Mutational Analysis of an Antibody Fv Against the Ribonuclease P Protein Component

The target was the protein component of ribonuclease P from Bacillota: MKKTYVIKQNHEFRRLYHRGKSVANRYLVLYCLKNRLGHNRLGLTVSAKYGCAVERNRAKRLFREAYRLHEAEFKPGFDFVLVARARMQGASCADVEKALLKAARDLHVVQDVKEGMNG

The starting Fv, numbered sequentially along each chain, was: VH: EVQLVESGGGLVKPGGSLRLSCAASGFTFSLYFMNWVRQAPGKGLEWVGRIFMEAFGDPTDYAAPVKGRFTISRDDSKNTLYLQMNSLKSEDTAVYYCTTVAHGLGSTEFKDYWGQGTLVTVSS VL: QSVLTQPPSVSGAPGQRVTISCTGSSSDWAYLYSAYWYQQLPGTAPKLIIYGDSKRASGVPDRFSASKSGPSASLAITGLQAEDEADYYCQSETTTKDGTTVFGTGTKVTVL

Predicted starting complex, target first:
Amino acid sequence: MKKTYVIKQNHEFRRLYHRGKSVANRYLVLYCLKNRLGHNRLGLTVSAKYGCAVERNRAKRLFREAYRLHEAEFKPGFDFVLVARARMQGASCADVEKALLKAARDLHVVQDVKEGMNG
Amino acid sequence: EVQLVESGGGLVKPGGSLRLSCAASGFTFSLYFMNWVRQAPGKGLEWVGRIFMEAFGDPTDYAAPVKGRFTISRDDSKNTLYLQMNSLKSEDTAVYYCTTVAHGLGSTEFKDYWGQGTLVTVSS
Amino acid sequence: QSVLTQPPSVSGAPGQRVTISCTGSSSDWAYLYSAYWYQQLPGTAPKLIIYGDSKRASGVPDRFSASKSGPSASLAITGLQAEDEADYYCQSETTTKDGTTVFGTGTKVTVL
Repeated sequence: MKKTYVIKQNHEFRRLYHRGKSVANRYLVLYCLKNRLGHNRLGLTVSAKYGCAVERNRAKRLFREAYRLHEAEFKPGFDFVLVARARMQGASCADVEKALLKAARDLHVVQDVKEGMNG
Repeated sequence: EVQLVESGGGLVKPGGSLRLSCAASGFTFSLYFMNWVRQAPGKGLEWVGRIFMEAFGDPTDYAAPVKGRFTISRDDSKNTLYLQMNSLKSEDTAVYYCTTVAHGLGSTEFKDYWGQGTLVTVSS
Repeated sequence: QSVLTQPPSVSGAPGQRVTISCTGSSSDWAYLYSAYWYQQLPGTAPKLIIYGDSKRASGVPDRFSASKSGPSASLAITGLQAEDEADYYCQSETTTKDGTTVFGTGTKVTVL
């Protein structure tokens, strides 16, 4: 299993917002920026205006699950930030998963080799 | 068409205050970070500060010479960026620009947008 | 304090190549690894021409190129044209908690 570290520091989020490439779709915005760490990092952003604490926690869980299922498909050496958009409320796990992969393909941060065959 | 239009510049005495505005149109303002950049007459560019989006809690960053004196805010319902300048000094005399950078969907296309600038003169 | 130093001016005849250096102090090394370049034509707002060390912004001709080598960044203009006469600024940012952005001192390009 590949290991993805968590982005916790506010200035690291701000660097991706400022310098990273991004793609927005109906449910989310995906930011990416190449790092020099040899591994990926993931940050999750859900605004207070998105909803109540239960709804925000659900959004974060949907993001973690979608990323976890496809972690090995992402190119190594990138920082990622996922931002929930309001229309993600009520989305299924499958909806968020498809939205994440589409955004990742559009940013060219997905490897061509399917993970399920290579472990 | 993307437009950024600054206003609110003028003549002010040292120690005074001004509030600059930047009206944005032609794009979804709430999805973009915004910067203030200034240029003293005949001088180079100097970054003043930055505000990020509400989805991130509207965090701000400031250059050292203005920290504590200047405040950046935004009103997404009005598509407007603000710069509140307090305790103004003669070295704050400059043309002030609002600016941002946009990326195309799924592409490497980068394009920036700048206003025309508004002049602030701090003089006795 | 973060300073990005550029030569005050460079000049070249039409068709020639000019280069502009952008050098941070040793304490500013991290500030240069994500260098950006801006062009400011006389009487106008600046315009982004290079991002991410070497990538051209939308609509920028391929006679503009940039690179980073060791502690400094460089912008090159080949096939110099009269319309390239402008001020050029490098820009970088720090990875510190303050999120500081720094412009270079600026270089005037004169077309002879």

All structures and effects on binding described here were computed rather than measured.

The first round changed H:phenylalanine 110 to glutamate (H: and L: mark the binder's heavy and light chains, and unprefixed residue numbers belong to the target). This CDR-H3 residue had no stable contact with the target. Predicted affinity diminished relative to the parent, the best design so far. The variant could not be placed reliably, perhaps because the ring had supported the loop from within.

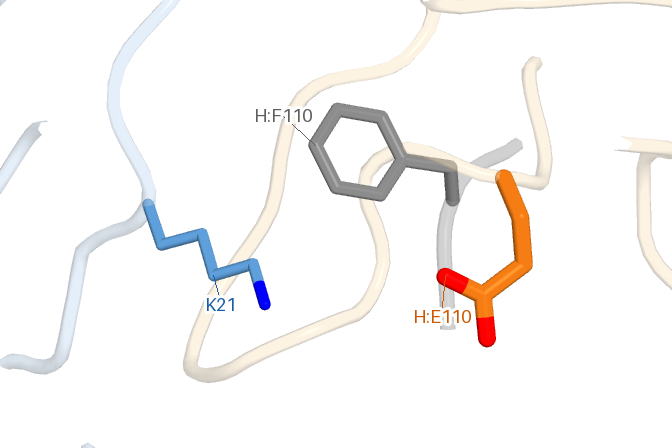
H:phenylalanine 110 to glutamate near Lys21, with the old side chain in gray, the new in orange and target residues in blue. Here and below, any dashes link polar atoms that lie close in one sampled model; a bond that most other predictions lack is treated as absent in the text.

The second round changed L:threonine 96 to glutamine, at a CDR-L3 position that grazed His11. The model expected binding to hold, and the parent stayed. Glutamine found no partner, and the salt bridge from L:Glu93 to Arg19 disappeared without evident cost.

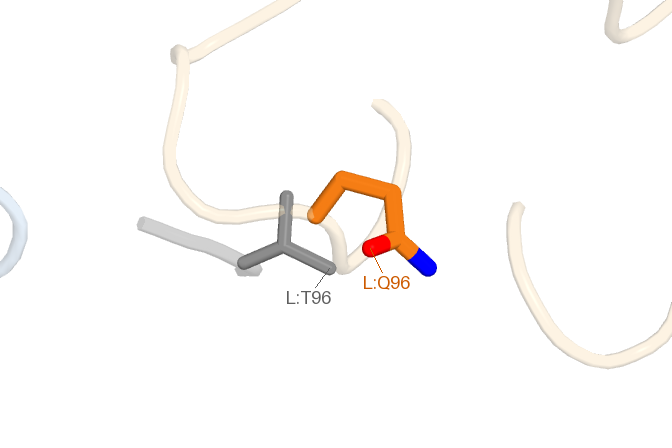
L:threonine 96 to glutamine, with no target residue close enough to draw.

The third round changed L:threonine 96 to serine, trimming a methyl group from the same neighbor of His11. Predicted binding was steady, and the parent was kept. Serine made no lasting contact either, suggesting a peripheral position indifferent to the length of a polar side chain.

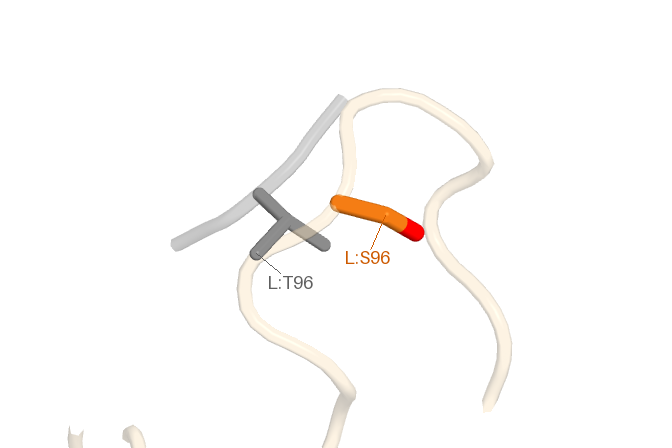
L:threonine 96 to serine, with no target residue within drawing range.

The fourth round changed H:glycine 106 to isoleucine, where CDR-H3 brushed Val23. Applied to the parent, the mutation disfavored binding in the model and was dropped. No dependable pose emerged. A branched side chain may have crowded the loop or restricted a backbone shape that glycine allowed.

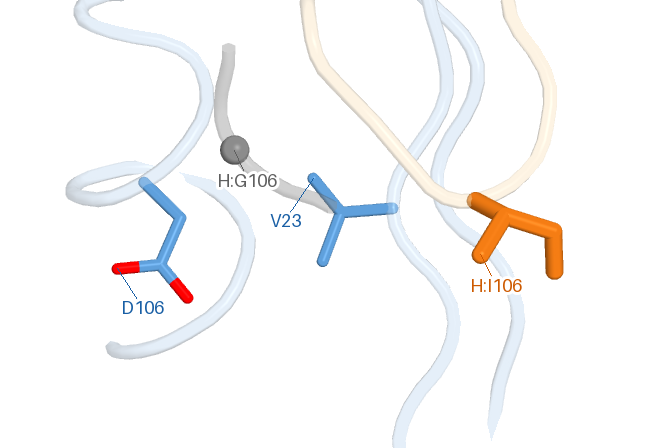
H:glycine 106 to isoleucine beside the target's Val23 and Asp106, with the variant laid onto the parent's pose.

The fifth round combined H:alanine 55 to isoleucine, L:tyrosine 33 to glutamate and L:threonine 101 to aspartate. The alanine, in CDR-H2, had lightly touched Thr45, Ser47 and Val83; the tyrosine, in CDR-L1, had rested on Arg36; and the threonine, in CDR-L3, had grazed His18. The complex was predicted to form far more readily, and the variant became the parent. H:Ile55 packed against Val83, while L:Glu33 formed a salt bridge with Arg15 and both lay against Arg36 and made a backbone hydrogen bond to it. L:Asp101 still only grazed His18. Added nonpolar contact and an acid facing arginines were both plausible contributors, but no mutation was tested alone.

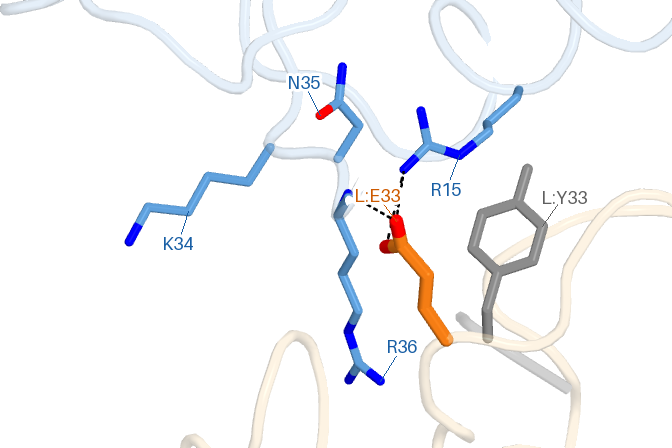
L:tyrosine 33 to glutamate with Arg15, Lys34, Asn35 and Arg36, the old binder laid onto the new pose.

The sixth round changed H:phenylalanine 56 to serine, removing a CDR-H2 ring that lay against Tyr17, Tyr31 and Val83. The model suggested that this variant might well bind as tightly as the parent, which was retained. Serine kept only Tyr17, and the pose shifted. CDR-H3 lost contacts with Lys21 and Ser22, while H:Met53 reached Tyr17, H:Glu54 reached Lys49 and L:Tyr31 reached Arg15. These gains may have offset the losses.

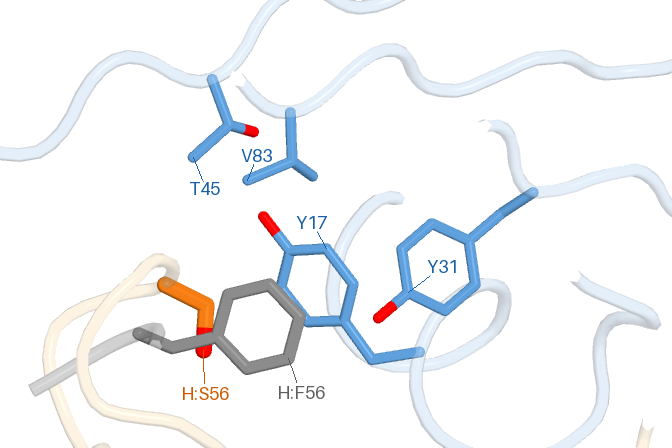
H:phenylalanine 56 to serine among Tyr17, Tyr31, Thr45 and Val83.

The seventh round changed H:histidine 103 to aspartate. This CDR-H3 histidine had hydrogen-bonded to the backbone of Arg19 and Gly20 and packed against Gly20 and Lys21. Predicted affinity diminished sharply, and the parent stood. The model found no convincing placement. Despite the nearby positive charges, a short carboxylate probably could replace neither the ring's packing nor its ability to donate hydrogen bonds.

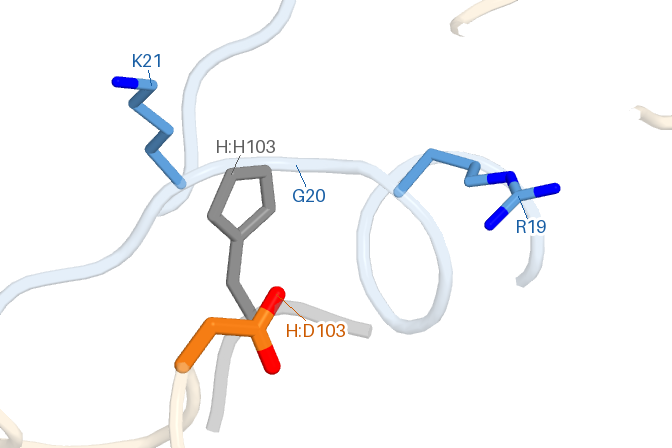
H:histidine 103 to aspartate beside Arg19, Gly20 and Lys21.

The eighth round changed H:phenylalanine 56 to leucine, again replacing the ring that met Tyr17, Tyr31 and Val83. The model expected binding to rise, and the mutation was carried forward. Leucine kept Tyr17 and Val83 but not Tyr31, and the hydrogen bonds from H:His103 to Arg19 and L:Glu33 to Arg36 were lost. Contacts alone therefore did not explain the gain. Leucine may have fitted more easily than phenylalanine while preserving nonpolar packing that serine could not.

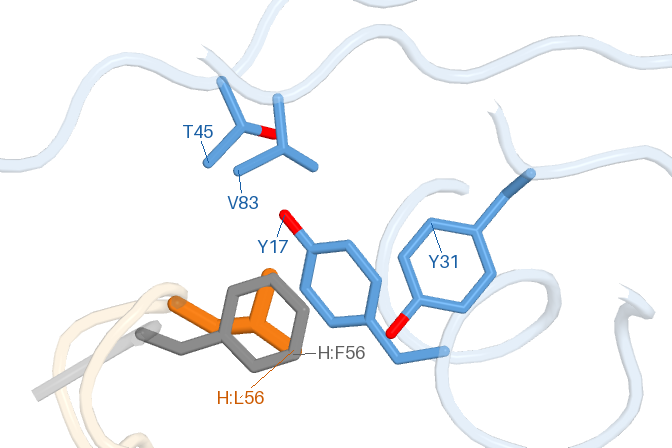
H:phenylalanine 56 to leucine among Tyr17, Tyr31, Thr45 and Val83.

The ninth round combined H:phenylalanine 33 to glycine, H:glycine 106 to threonine and L:aspartate 53 to asparagine. The CDR-H1 phenylalanine had packed against His18, the glycine had made a backbone hydrogen bond to Ser22, and the CDR-L2 aspartate had paired with Arg36. Predicted binding was steady, and the parent remained. H:Gly33 lost contact and L:Asn53 only brushed Arg36, but H:Thr106 kept the Ser22 bond and packed against Val23 and Ala24. H:Val101 also met His18, and L:Gln91 replaced L:Tyr36 in bonding to Arg19, so gains and losses may have cancelled.

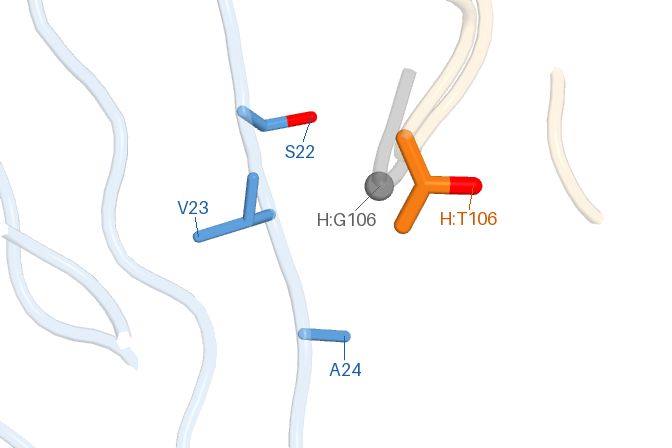
H:glycine 106 to threonine along Ser22, Val23 and Ala24.

The tenth round combined H:serine 107 to lysine, H:threonine 108 to glutamate and L:serine 34 to glycine. In CDR-H3, the serine had bonded backbone to backbone with Ser22 and the threonine had lain against Lys21, whereas the CDR-L1 serine had no regular partner. The set strongly disfavored binding in the model and was discarded. None of the new residues held a contact, H:Leu105 left Val29, and H:Gly106 lost Ser22. CDR-H3 had apparently loosened from the target's strand, though no single mutation could be blamed.

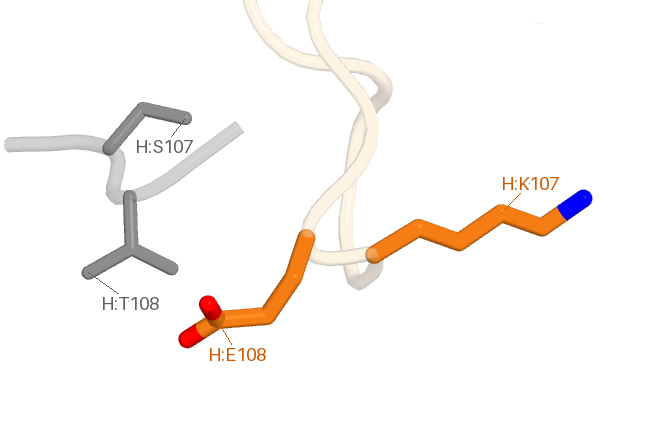
H:serine 107 to lysine and H:threonine 108 to glutamate, the old binder laid onto the new pose, with no target residue close enough to draw.

The eleventh round combined H:glycine 57 to tyrosine, L:tyrosine 51 to histidine and L:aspartate 101 to glutamate. The CDR-H2 glycine had grazed Ser47, the framework tyrosine had no stable contact, and the aspartate had skimmed His18. The complex was predicted to form less readily, and the parent was kept. Yet H:Tyr57 packed against Ser47 and L:Glu101 packed against and hydrogen-bonded to His18, while L:His51 remained unengaged. These added contacts left the decline unexplained.

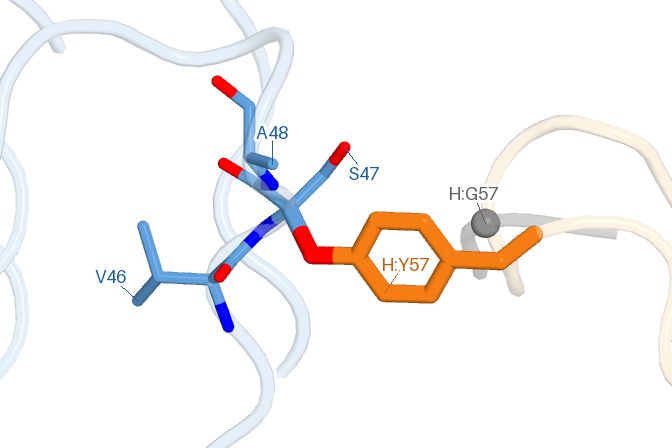
H:glycine 57 to tyrosine near Val46, Ser47 and Ala48.

The twelfth round changed L:threonine 100 to proline, at a CDR-L3 position with no lasting target contact. By the model's estimate, this variant might well bind more tightly than the parent, which it replaced. Proline made no contact either, but L:Glu93 gained a salt bridge with Arg15. The ring may have stiffened the loop in a shape that presented this glutamate better.

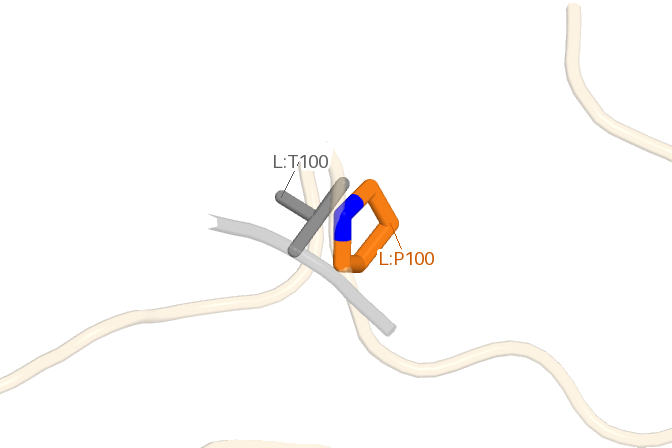
L:threonine 100 to proline, with no target residue near enough to show.

The thirteenth round combined H:glycine 106 to threonine, L:glutamate 93 to leucine and L:threonine 95 to aspartate. The glycine had bonded to Ser22 through its backbone, the glutamate had paired with Arg15 and hydrogen-bonded to His18, and the CDR-L3 threonine had no steady partner. Predicted affinity diminished greatly, and the set was dropped. H:Thr106 merely brushed Ser22, L:Leu93 lay against Arg15 and Arg19 without offering a countercharge, and L:Asp95 grazed His11 and Arg15. Contacts with Lys21 and Tyr31 and a hydrogen bond to Arg19 also vanished, so either chain could have contributed.

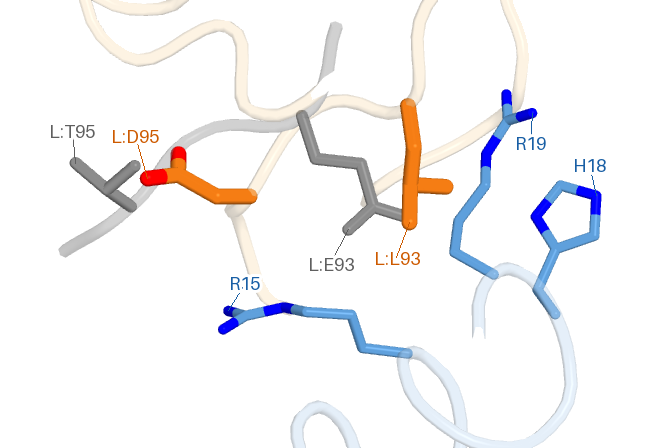
L:glutamate 93 to leucine and L:threonine 95 to aspartate with Arg15, His18 and Arg19.

The fourteenth round changed H:glutamate 109 to serine, at a CDR-H3 position without a stable target contact. The model expected binding to fall steeply, and the parent stayed. Serine was equally unengaged, but H:Leu105 lost Val29 and Tyr31 and H:Gly106 lost Ser22, although L:Glu93 gained a salt bridge with Arg19. The glutamate may have maintained the loop's shape or supplied general attraction to this basic target.

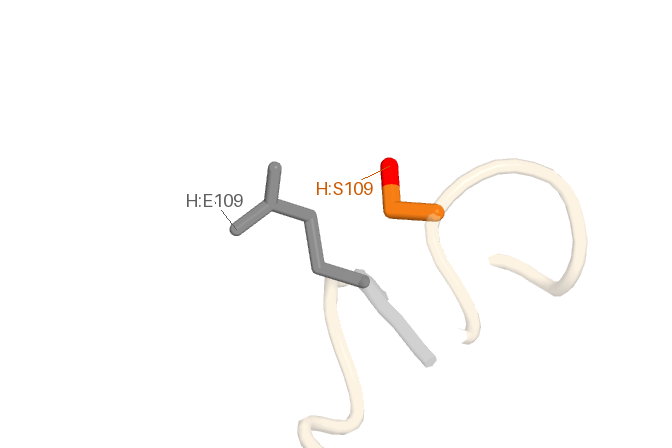
H:glutamate 109 to serine, with no target residue close enough to appear.

The fifteenth round combined H:isoleucine 55 to glutamate, H:histidine 103 to glycine and L:serine 34 to tyrosine. The isoleucine had packed against Val83 and Arg85, the histidine against Lys21, and the serine against nothing consistently. Predicted binding was much lower, and the parent was retained. No trustworthy pose was obtained. Placing charge against a valine and removing the histidine ring were both plausible causes, but could not be separated.

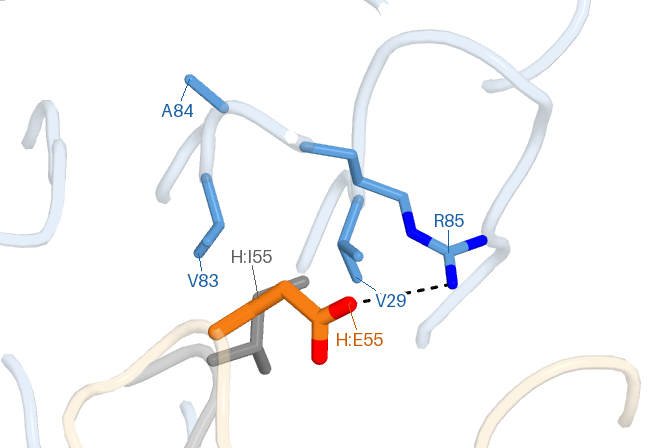
H:isoleucine 55 to glutamate near Val29, Val83, Ala84 and Arg85.

The sixteenth round combined H:glycine 106 to glutamine, L:serine 34 to threonine and L:threonine 95 to isoleucine. Of the old residues, only the glycine had a stable contact, its backbone bond to Ser22. The combination heavily disfavored binding in the model and was set aside. L:Thr34 hydrogen-bonded to Arg19 and L:Ile95 grazed His11, but H:Gln106 only skimmed Val23, and CDR-H3 lost its packing against Lys21, Val29 and Tyr31. Displacement of that loop probably outweighed the new bond.

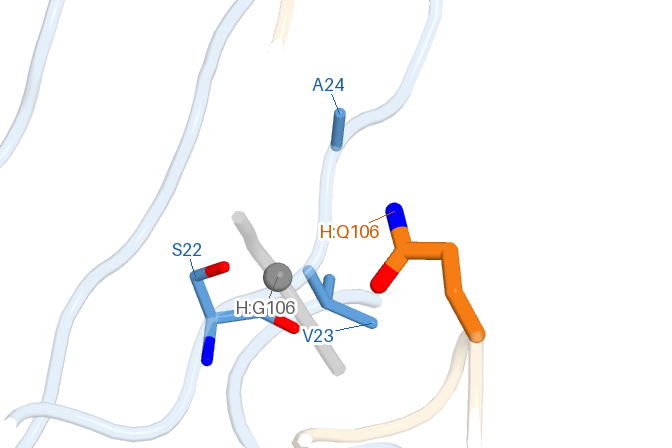
H:glycine 106 to glutamine by Ser22, Val23 and Ala24, the old binder laid onto the new pose.

The seventeenth round changed H:glycine 106 to threonine alone, at the backbone link to Ser22. The complex was predicted to form far less readily, and the parent stood. Threonine only brushed Ser22, H:Leu105 lost Val29 and Tyr31, and L:Tyr36 lost its hydrogen bond to Arg19. This mutation could thus have accounted for the thirteenth round's decline by itself. Its tolerance in the ninth round presumably depended on the accompanying mutations or the earlier parent.

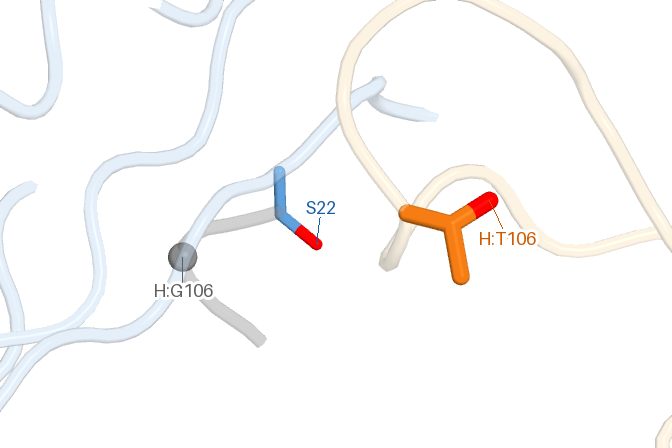
H:glycine 106 to threonine beside Ser22, the old binder laid onto the new pose.

The best design came from the twelfth round and carried H:Ile55, H:Leu56, L:Glu33, L:Pro100 and L:Asp101. It was predicted to bind far better than the starting Fv, through a confidently modelled interface. Its sequence was: VH: EVQLVESGGGLVKPGGSLRLSCAASGFTFSLYFMNWVRQAPGKGLEWVGRIFMEILGDPTDYAAPVKGRFTISRDDSKNTLYLQMNSLKSEDTAVYYCTTVAHGLGSTEFKDYWGQGTLVTVSS VL: QSVLTQPPSVSGAPGQRVTISCTGSSSDWAYLESAYWYQQLPGTAPKLIIYGDSKRASGVPDRFSASKSGPSASLAITGLQAEDEADYYCQSETTTKDGPDVFGTGTKVTVL

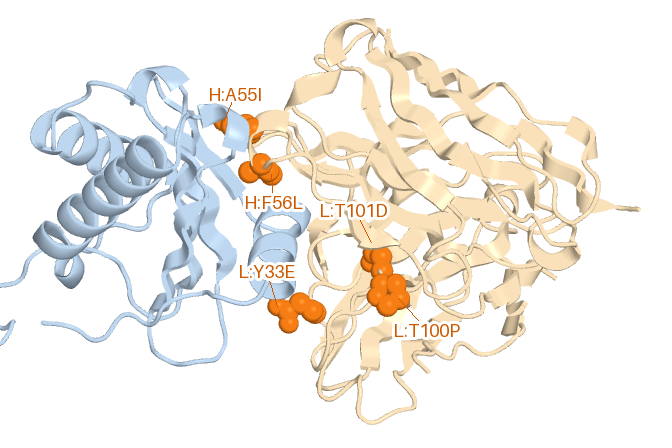
The final complex, with the target in pale blue, the binder in pale orange and side chains that differ from the start as orange spheres.

Overall, the predictions favored aliphatic side chains at H:55 and H:56, against Val83, Arg85 and Tyr17, and a CDR-H3 that lay closely along the target's strands. There, H:His103 met Lys21, H:Leu105 covered Val29 and Tyr31, and H:Gly106 bonded to Ser22. On the helix spanning Arg14 to Arg19, the favored design set the aromatic H:Phe33, H:Phe52 and L:Tyr36 beside polar partners: H:Asp61 for Arg14, L:Glu93 for Arg15 and His18, and H:Arg50 for His18. H:Glu54 paired with Lys49. Most of these residues were never varied alone, and L:Glu33 did not retain its early contacts in the final model.

The predictions also favored keeping H:Phe110, H:Glu109 and L:Pro100, which seemed to act indirectly, while L:96 tolerated both polar replacements. They argued against replacing H:His103, adding a side chain at H:106 or charging H:107 and H:108 together. Although the target was basic, acids were not favored everywhere, and the clearest thing to avoid was any change that pulled CDR-H3 from both Ser22 and the patch at Val29 and Tyr31.